# Nanobody variants against a phage head-tail adapter protein

The target is a phage head-tail adapter protein.

Target sequence: MDQIFEILKYDKTTVKNDLGQYVASYIPNGSFKGWLDMLGGNETIDQKAITANSTHVIVSPDINAQVTIADHVTYNGQVYEVTFVDNPVNINHHLEIYLKKVV

Starting nanobody, numbered sequentially along the chain: EVQLVESGGGVVQPGGSLRLSCAASGFTSDLYADYWYRQAAGIERELIAYIDYNGSTDYVDSVKGRFTISRDNSENTMYLQMNSLRAEDTGLYYCARLDQIYDPDEEEPEVKMHWGQGTLVTVSS

The predicted pose of the binder on its target:
């Protein structure tokens, strides 16, 4: 029932280009559970005023998942860019992680 | 230019073993993760195991203890050893590589999953 998502952590300390400069990379590190859904119902957009370029959302009970807007997420071999993370720590017991599908 | 080619699929009885291979060619990055997925008829393709650039592995619960992923970097080949096969393991098995493609003019890579064509495993008495 729960889907498992792999985190690709943004890193700029490992890979160098041909000029010897450090460049961004996405390194598998960690996972979390949740449910992937396509955006299309409008309630999420109306409530959160999130970016227009999001295509999906993960609702996750794992409030300690280490996912930031810099990271990517994979599910079923599909790569997603993180566009927004809603973690209202005061009263919320879940994360909402907004994604753009990478083609 | 880049290519992943699976081999080793076939028909085997329950309780039997198979070893799948995935030969990679044309990749230039050292920073990649390799995956095995499977797809049974009428079911969404599912991750079963991966091996990251450090050699760390992980498995879904349904195959843990029965399947072993490994990689021979000198031959640029990944393997899946499948033991104690069950009828539920029947499906099309894909290898995949998550690669990061750098353009000299860009600070961030294009992150891309590459797929093989699949090799069929049938577990049947």
């Amino acid at each position: 029932m729960d889907q498992i998502f792999e985190i690709l952590k943004y890193d700029k300390t490992t890979v160098k280009n041909d000029l010897g400069q450090y460049v961004a990379s996405y390194i598998p590190n960690g996972s979390f559970k949740g449910w992937l859904d396509m955006l299309g119902g409008n309630e999420t957009i109306d409530q959160k005023a999130i970016t227009a370029n999001s295509t999906h959302v993960i609702v996750s009970p794992d409030i300690n998942a280490q996912v930031t807007i810099a990271d990517h997420v994979t599910y079923n071999g599909q790569v997603y860019e993180v566009t927004f993370v809603d973690n209202p720590v005061n009263i919320n017991h879940h994360l909402e992680i907004y994604l753009k599908k990478v083609v | 230019e880049v290519q992943l080619v699976e081999s080793g699929g076939g028909v085997v009885q329950p309780g039997g073993s198979l070893r799948l291979s995935c030969a990679a060619s044309g990749f230039t990055s050292d920073l990649y993760a390799d995956y095995w997925y499977r797809q049974a008829a009428g079911i969404e393709r599912e991750l079963i195991a991966y091996i990251d650039y450090n050699g760390s592995t992980d498995y879904v619960d349904s195959v843990k203890g029965r399947f072993t992923i490994s990689r021979d970097n000198s031959e640029n080949t990944m393997y899946l050893q499948m033991n104690s096969l069950r009828a539920e393991d029947t499906g099309l098995y894909y290898c995949a590589r998550l690669d990061q493609i750098y353009d000299p003019d860009e600070e961030e890579p294009e992150v891309k999953m590459h797929w093989g064509q699949g090799t069929l495993v049938t577990v049947s008495s």

All structures and binding outcomes here are computational predictions, not assay results.

## 1. Pro109 to His and Val111 to His

The predicted effect of Pro109 to His with Val111 to His on binding is strongly unfavorable. In the starting binder's CDR3 loop, Pro109 rests against target Ala24 and Tyr26, and Val111 against target Tyr26 and Val79. Two polar rings may suit this largely nonpolar patch poorly, but the variant cannot be placed reliably on the target.

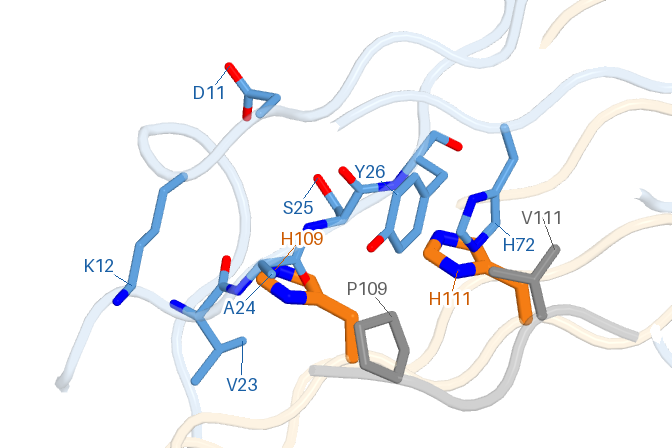
Pro109 to His and Val111 to His laid onto the earlier pose, with old side chains gray, new ones orange, and target residues including Ala24 and Tyr26 blue. The close-ups each come from a single predicted structure, whose polar contacts are dashed; the text goes by what most predictions agree on, which may be fewer bonds.

## 2. Tyr53 to Arg and Glu107 to Gly

Tyr53 to Arg with Glu107 to Gly gives weaker computed binding than the start. The mutations remove a CDR2 ring that lies against target Ile27 and a CDR3 carboxylate that forms a salt bridge with target Lys12. Either loss could matter, and the new contacts are uncertain.

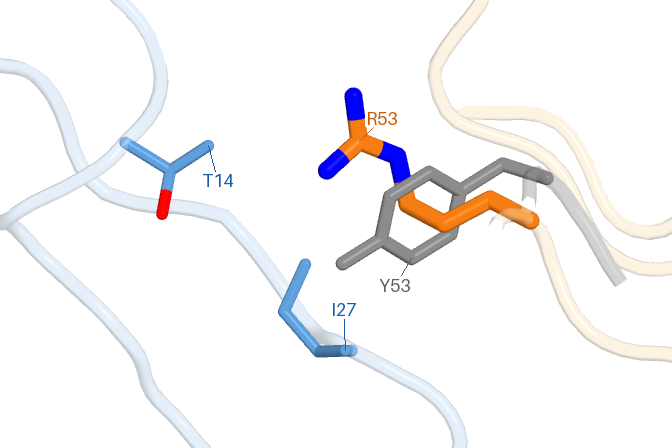
Tyr53 to Arg beside target Thr14 and Ile27.

## 3. Asp99 to Pro and Met113 to Ile

With Asp99 to Pro and Met113 to Ile, predicted binding trails that of the start. Binder Asp99 has no lasting target contact, while Met113 lies over target Gly77. No dependable pose emerges. Proline may distort CDR3, or branched isoleucine may fit less well than flexible methionine.

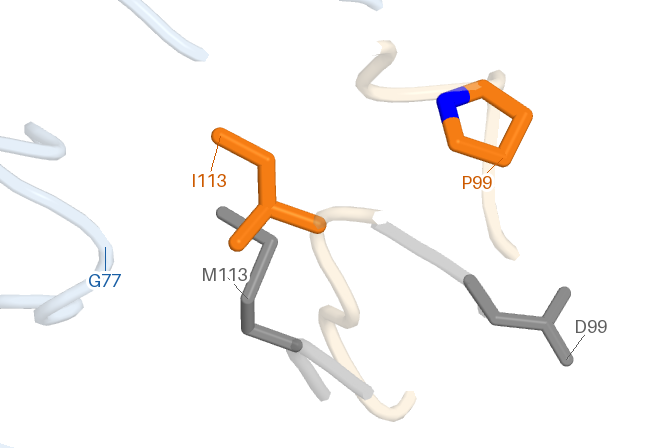
Asp99 to Pro and Met113 to Ile, with target Gly77.

## 4. Leu31 to Ile and Met113 to Phe

Leu31 to Ile with Met113 to Phe is expected to make a superior binder, and both mutations are carried forward. The partners are unchanged: residue 31 in CDR1 meets target Val15, and residue 113 meets target Gly77. Glycine leaves its backbone accessible, which may suit a flat ring, though neither mutation can be credited alone.

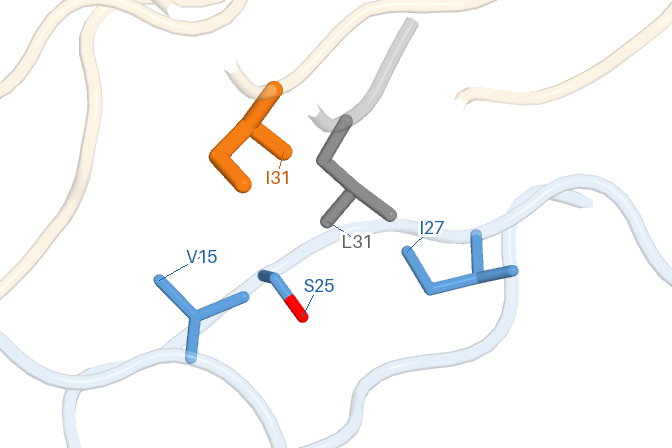
Leu31 to Ile near target Val15, Ser25 and Ile27.

## 5. Gln100 to Leu

Gln100 to Leu has an unfavorable predicted effect on binding relative to the best design so far. This CDR3 glutamine lies against target Tyr26 and hydrogen-bonds to its backbone. Leucine touches target Ser25 instead, and the binder shifts, gaining some contacts and losing others, including those between its Glu44 and target Tyr75. The glutamine's hydrogen bond probably helps hold the loop in register.

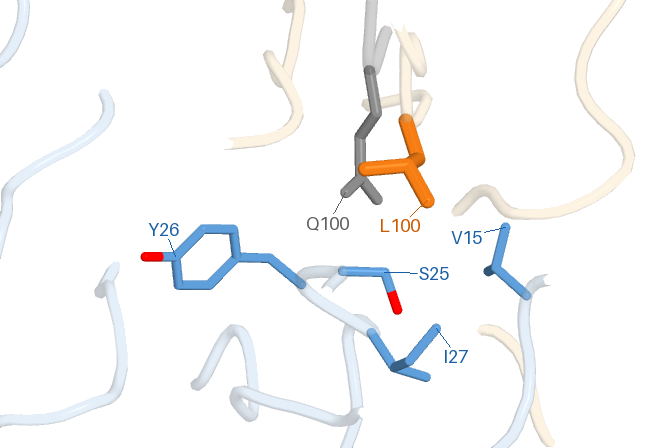
Gln100 to Leu beside target Ser25, Tyr26 and Ile27.

## 6. Gln100 to Arg and Phe113 to Tyr

For Gln100 to Arg with Phe113 to Tyr, computed binding is much weaker. A long, charged side chain replaces the amide bonded to target Tyr26, and the ring over target Gly77 gains a hydroxyl. The complex is too uncertain to show which change is responsible.

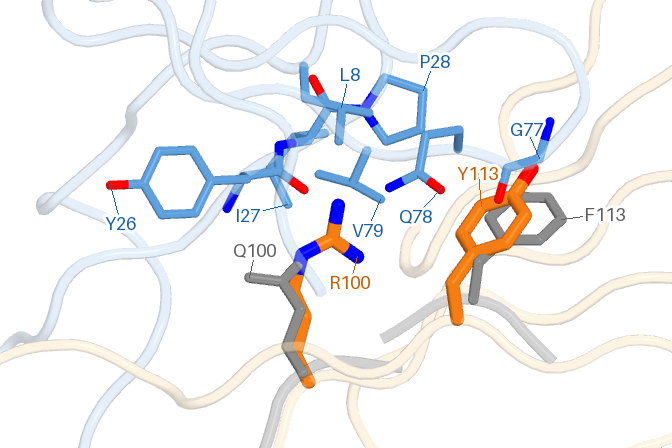
Gln100 to Arg and Phe113 to Tyr laid onto the earlier pose, near target Tyr26, Gly77 and Val79.

## 7. Gln100 to Arg and Val111 to Leu

With Gln100 to Arg and Val111 to Leu, modelled binding falls far behind that of the best design so far. The original residues contact target Tyr26 and Val79, respectively, while their replacements cannot be located with confidence. Arginine, shared with the preceding variant, is the likelier cause, although it is not tested alone.

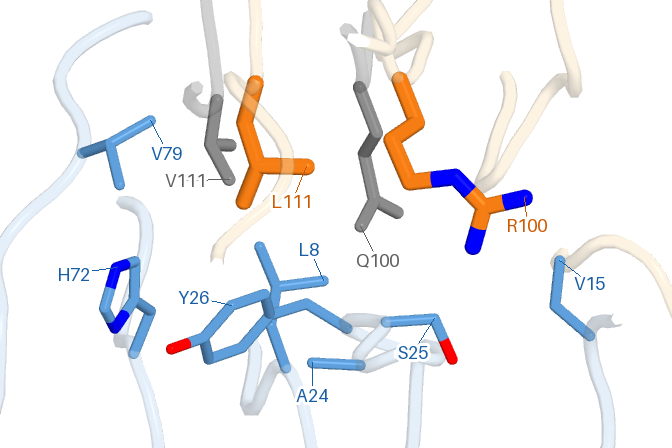
Gln100 to Arg and Val111 to Leu near target Tyr26, His72 and Val79.

## 8. Ser56 to Lys

Ser56 to Lys is predicted to improve binding and is carried forward. The CDR2 serine has no regular partner, whereas lysine just grazes target Pro28 and Asn29. Binder Asp52 also gains contact with target Ile27, and binder Phe113 with target Thr74. The benefit may be indirect, since the lysine's own contacts explain little.

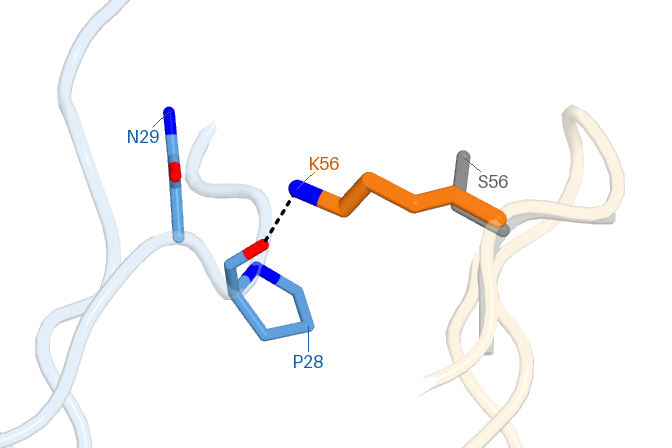
Ser56 to Lys beside target Pro28 and Asn29.

## 9. Tyr50 to His and Gln100 to Met

The prediction for Tyr50 to His with Gln100 to Met is unfavorable for binding. In CDR2, histidine keeps tyrosine's contact with target Pro28 and exchanges packing against target Glu6 for a hydrogen bond. Methionine covers target Ser25 and Tyr26 as glutamine does, but loses the backbone hydrogen bond. That echoes the leucine variant, though histidine may share the blame.

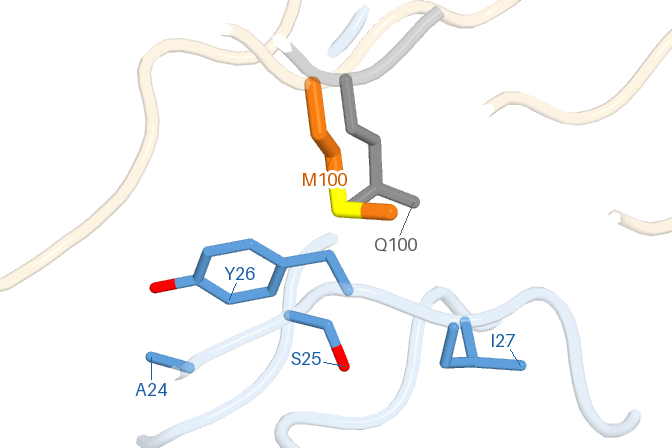
Gln100 to Met alongside target Ala24, Ser25, Tyr26 and Ile27.

## 10. Tyr102 to Phe

Tyr102 to Phe weakens computed binding. The CDR3 tyrosine touches target Val15 and Val23 and hydrogen-bonds to the backbone of target Ala24, while phenylalanine retains only the Val23 contact. Binder Glu107 also loses its bonds to target Lys12 and Ala24. Since only a hydroxyl is removed, its hydrogen bond plausibly steadies this stretch of the loop.

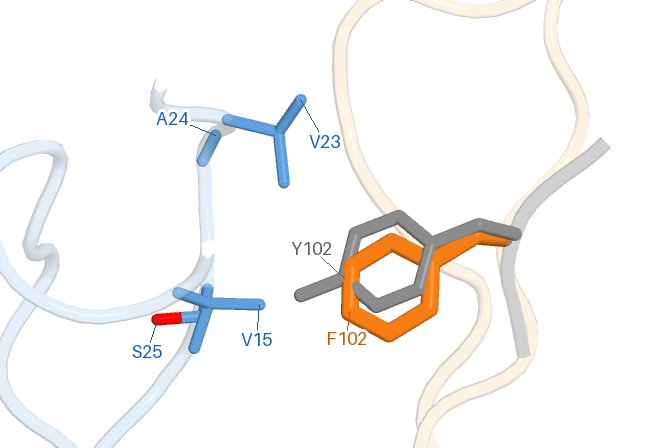
Tyr102 to Phe near target Val15, Val23 and Ala24.

## 11. Tyr102 to Trp and Val111 to Leu

With Tyr102 to Trp and Val111 to Leu, predicted binding surpasses that of the best design so far, and both are kept. Tryptophan, whose ring NH is also a donor, preserves the bond to target Ala24 and the contacts with Val15 and Val23, and adds Ser25. Where valine touches only target Val79, leucine also reaches Tyr26 and His72. Broader packing at either position could explain the gain.

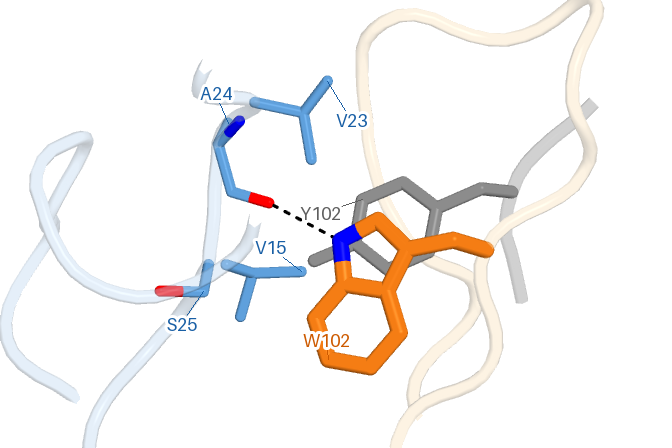
Tyr102 to Trp near target Val15, Val23, Ala24 and Ser25.

## 12. Gln100 to Pro and Phe113 to Tyr

Gln100 to Pro with Phe113 to Tyr is expected to make a far inferior binder. Proline cannot reproduce glutamine's hydrogen bond to target Tyr26, and it constrains the backbone. Binder Phe113 by now nestles among target Thr74, Gly77, Gln78 and Val79, where an added hydroxyl might not fit. With no trustworthy pose, both explanations remain open.

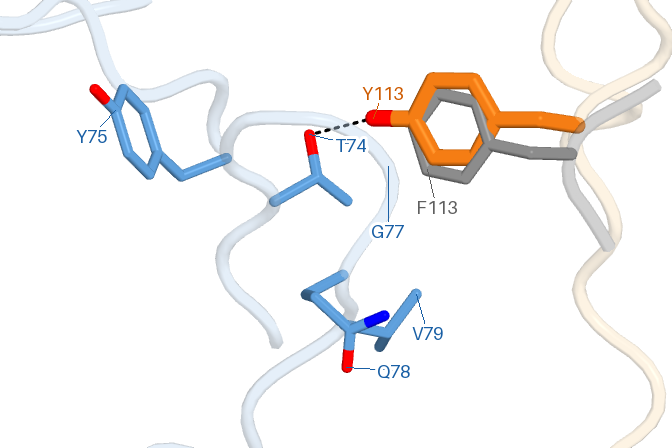
Phe113 to Tyr beside target Thr74, Gly77, Gln78 and Val79.

## 13. Leu111 to Phe

The predicted effect of Leu111 to Phe on binding is roughly neutral, so leucine stays. The ring keeps the contacts with target Tyr26, His72 and Val79 and extends to target Leu8 and Val102, while binder Phe113 loses touch with target Gln78. The site seems to have room for a larger hydrophobic group without rewarding it.

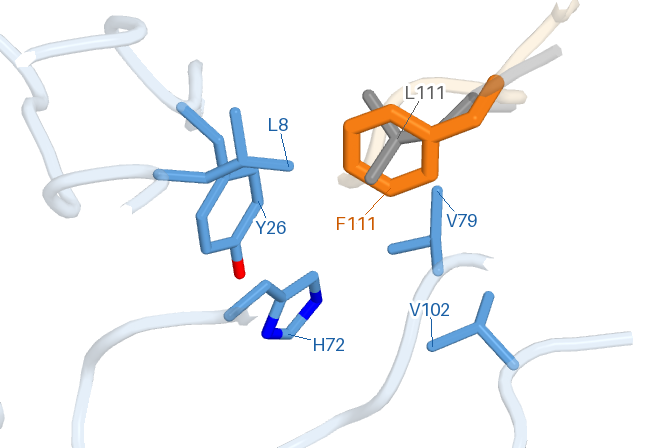
Leu111 to Phe among target Leu8, Tyr26, His72, Val79 and Val102.

## 14. Asp58 to Asn and Leu111 to Phe

Asp58 to Asn with Leu111 to Phe leaves computed binding essentially unaltered, and neither is kept. Phenylalanine makes the same wider contacts as before. In CDR2, asparagine hydrogen-bonds to target Ser31 just as aspartate does, suggesting that this contact needs no negative charge.

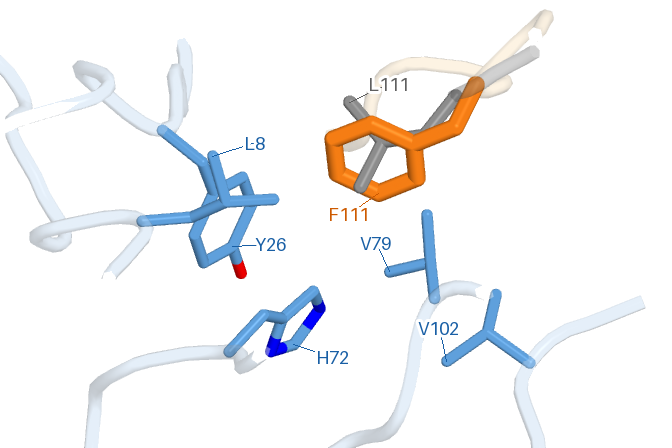
Leu111 to Phe with target Leu8, Tyr26, His72, Val79 and Val102.

## 15. Tyr35 to Leu and Trp102 to Tyr

With Tyr35 to Leu and Trp102 to Tyr, modelled binding resembles that of the best design so far, which is retained. Leucine only brushes target Glu6, against which binder Tyr35 rests. Tyrosine at 102 gives up target Val15 and Ser25 but keeps Val23 and the Ala24 hydrogen bond. Unless the mutations offset each other, that bond seems to matter more than ring size.

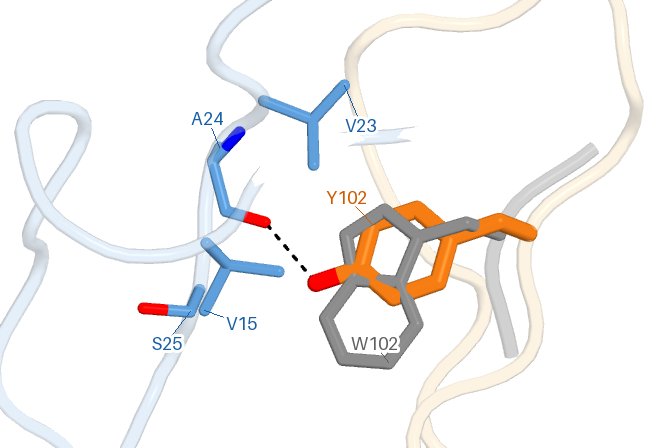
Trp102 to Tyr near target Val15, Val23, Ala24 and Ser25.

## 16. Pro109 to Trp

Pro109 to Trp is predicted to leave the binder far inferior to the best design so far. Proline fits against target Ala24 and Tyr26. Tryptophan instead meets target Val15 and Val23 and bonds to the Ala24 backbone, all partners of binder Trp102. Binder Leu47, Asp52 and Tyr53 each lose a contact, suggesting that the added bulk or lost rigidity unsettles the wider interface.

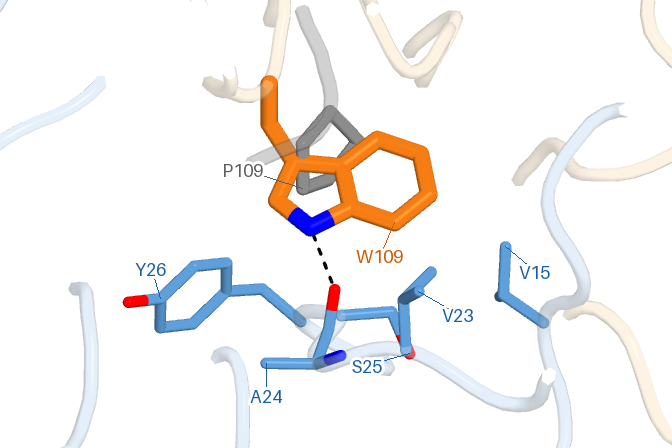
Pro109 to Trp near target Val15, Val23, Ala24 and Tyr26.

## The final design and what the target wants

The best design overall is variant 11, which carries Leu31 to Ile, Ser56 to Lys, Tyr102 to Trp, Val111 to Leu and Met113 to Phe. Its predicted binding is far better than that of the start, and its interface is modelled with moderate confidence.

Final sequence: EVQLVESGGGVVQPGGSLRLSCAASGFTSDIYADYWYRQAAGIERELIAYIDYNGKTDYVDSVKGRFTISRDNSENTMYLQMNSLRAEDTGLYYCARLDQIWDPDEEEPELKFHWGQGTLVTVSS

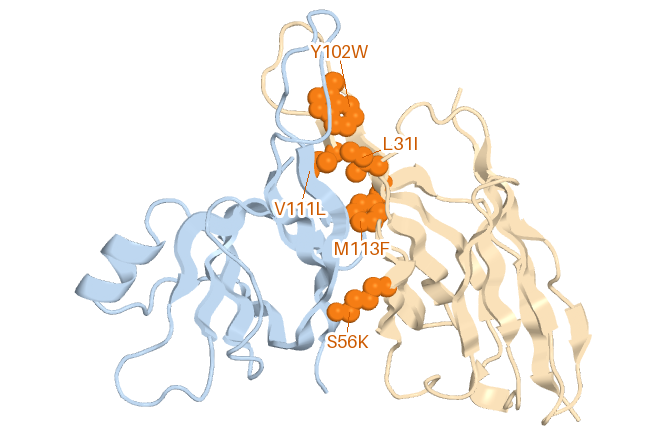
The final complex, with the target pale blue, the binder pale orange and side chains that differ from the start as orange spheres.

The predictions favor a CDR3 that hydrogen-bonds to the target's backbone: glutamine at binder position 100 for target Tyr26, and an aromatic donor, tryptophan or tyrosine, at 102 for target Ala24. Around these bonds they favor nonpolar packing, with compact proline at 109 and leucine or phenylalanine at 111 against target Tyr26, His72 and Val79.

Phenylalanine at 113, over target Gly77, is favored jointly with isoleucine at 31, and lysine helps at the peripheral position 56. Binder Tyr50, Asp52 and Tyr53 provide further contacts along target Ile27 to Ser31, and position 58 appears to accept aspartate or asparagine.

The predictions argue against removing the side-chain hydrogen bonds at 100 and 102 or placing a bulky ring at 109. Tyrosine at 113 remains doubtful, since it appears only alongside the loss of Gln100. On this target, touching more residues does not by itself improve predicted binding.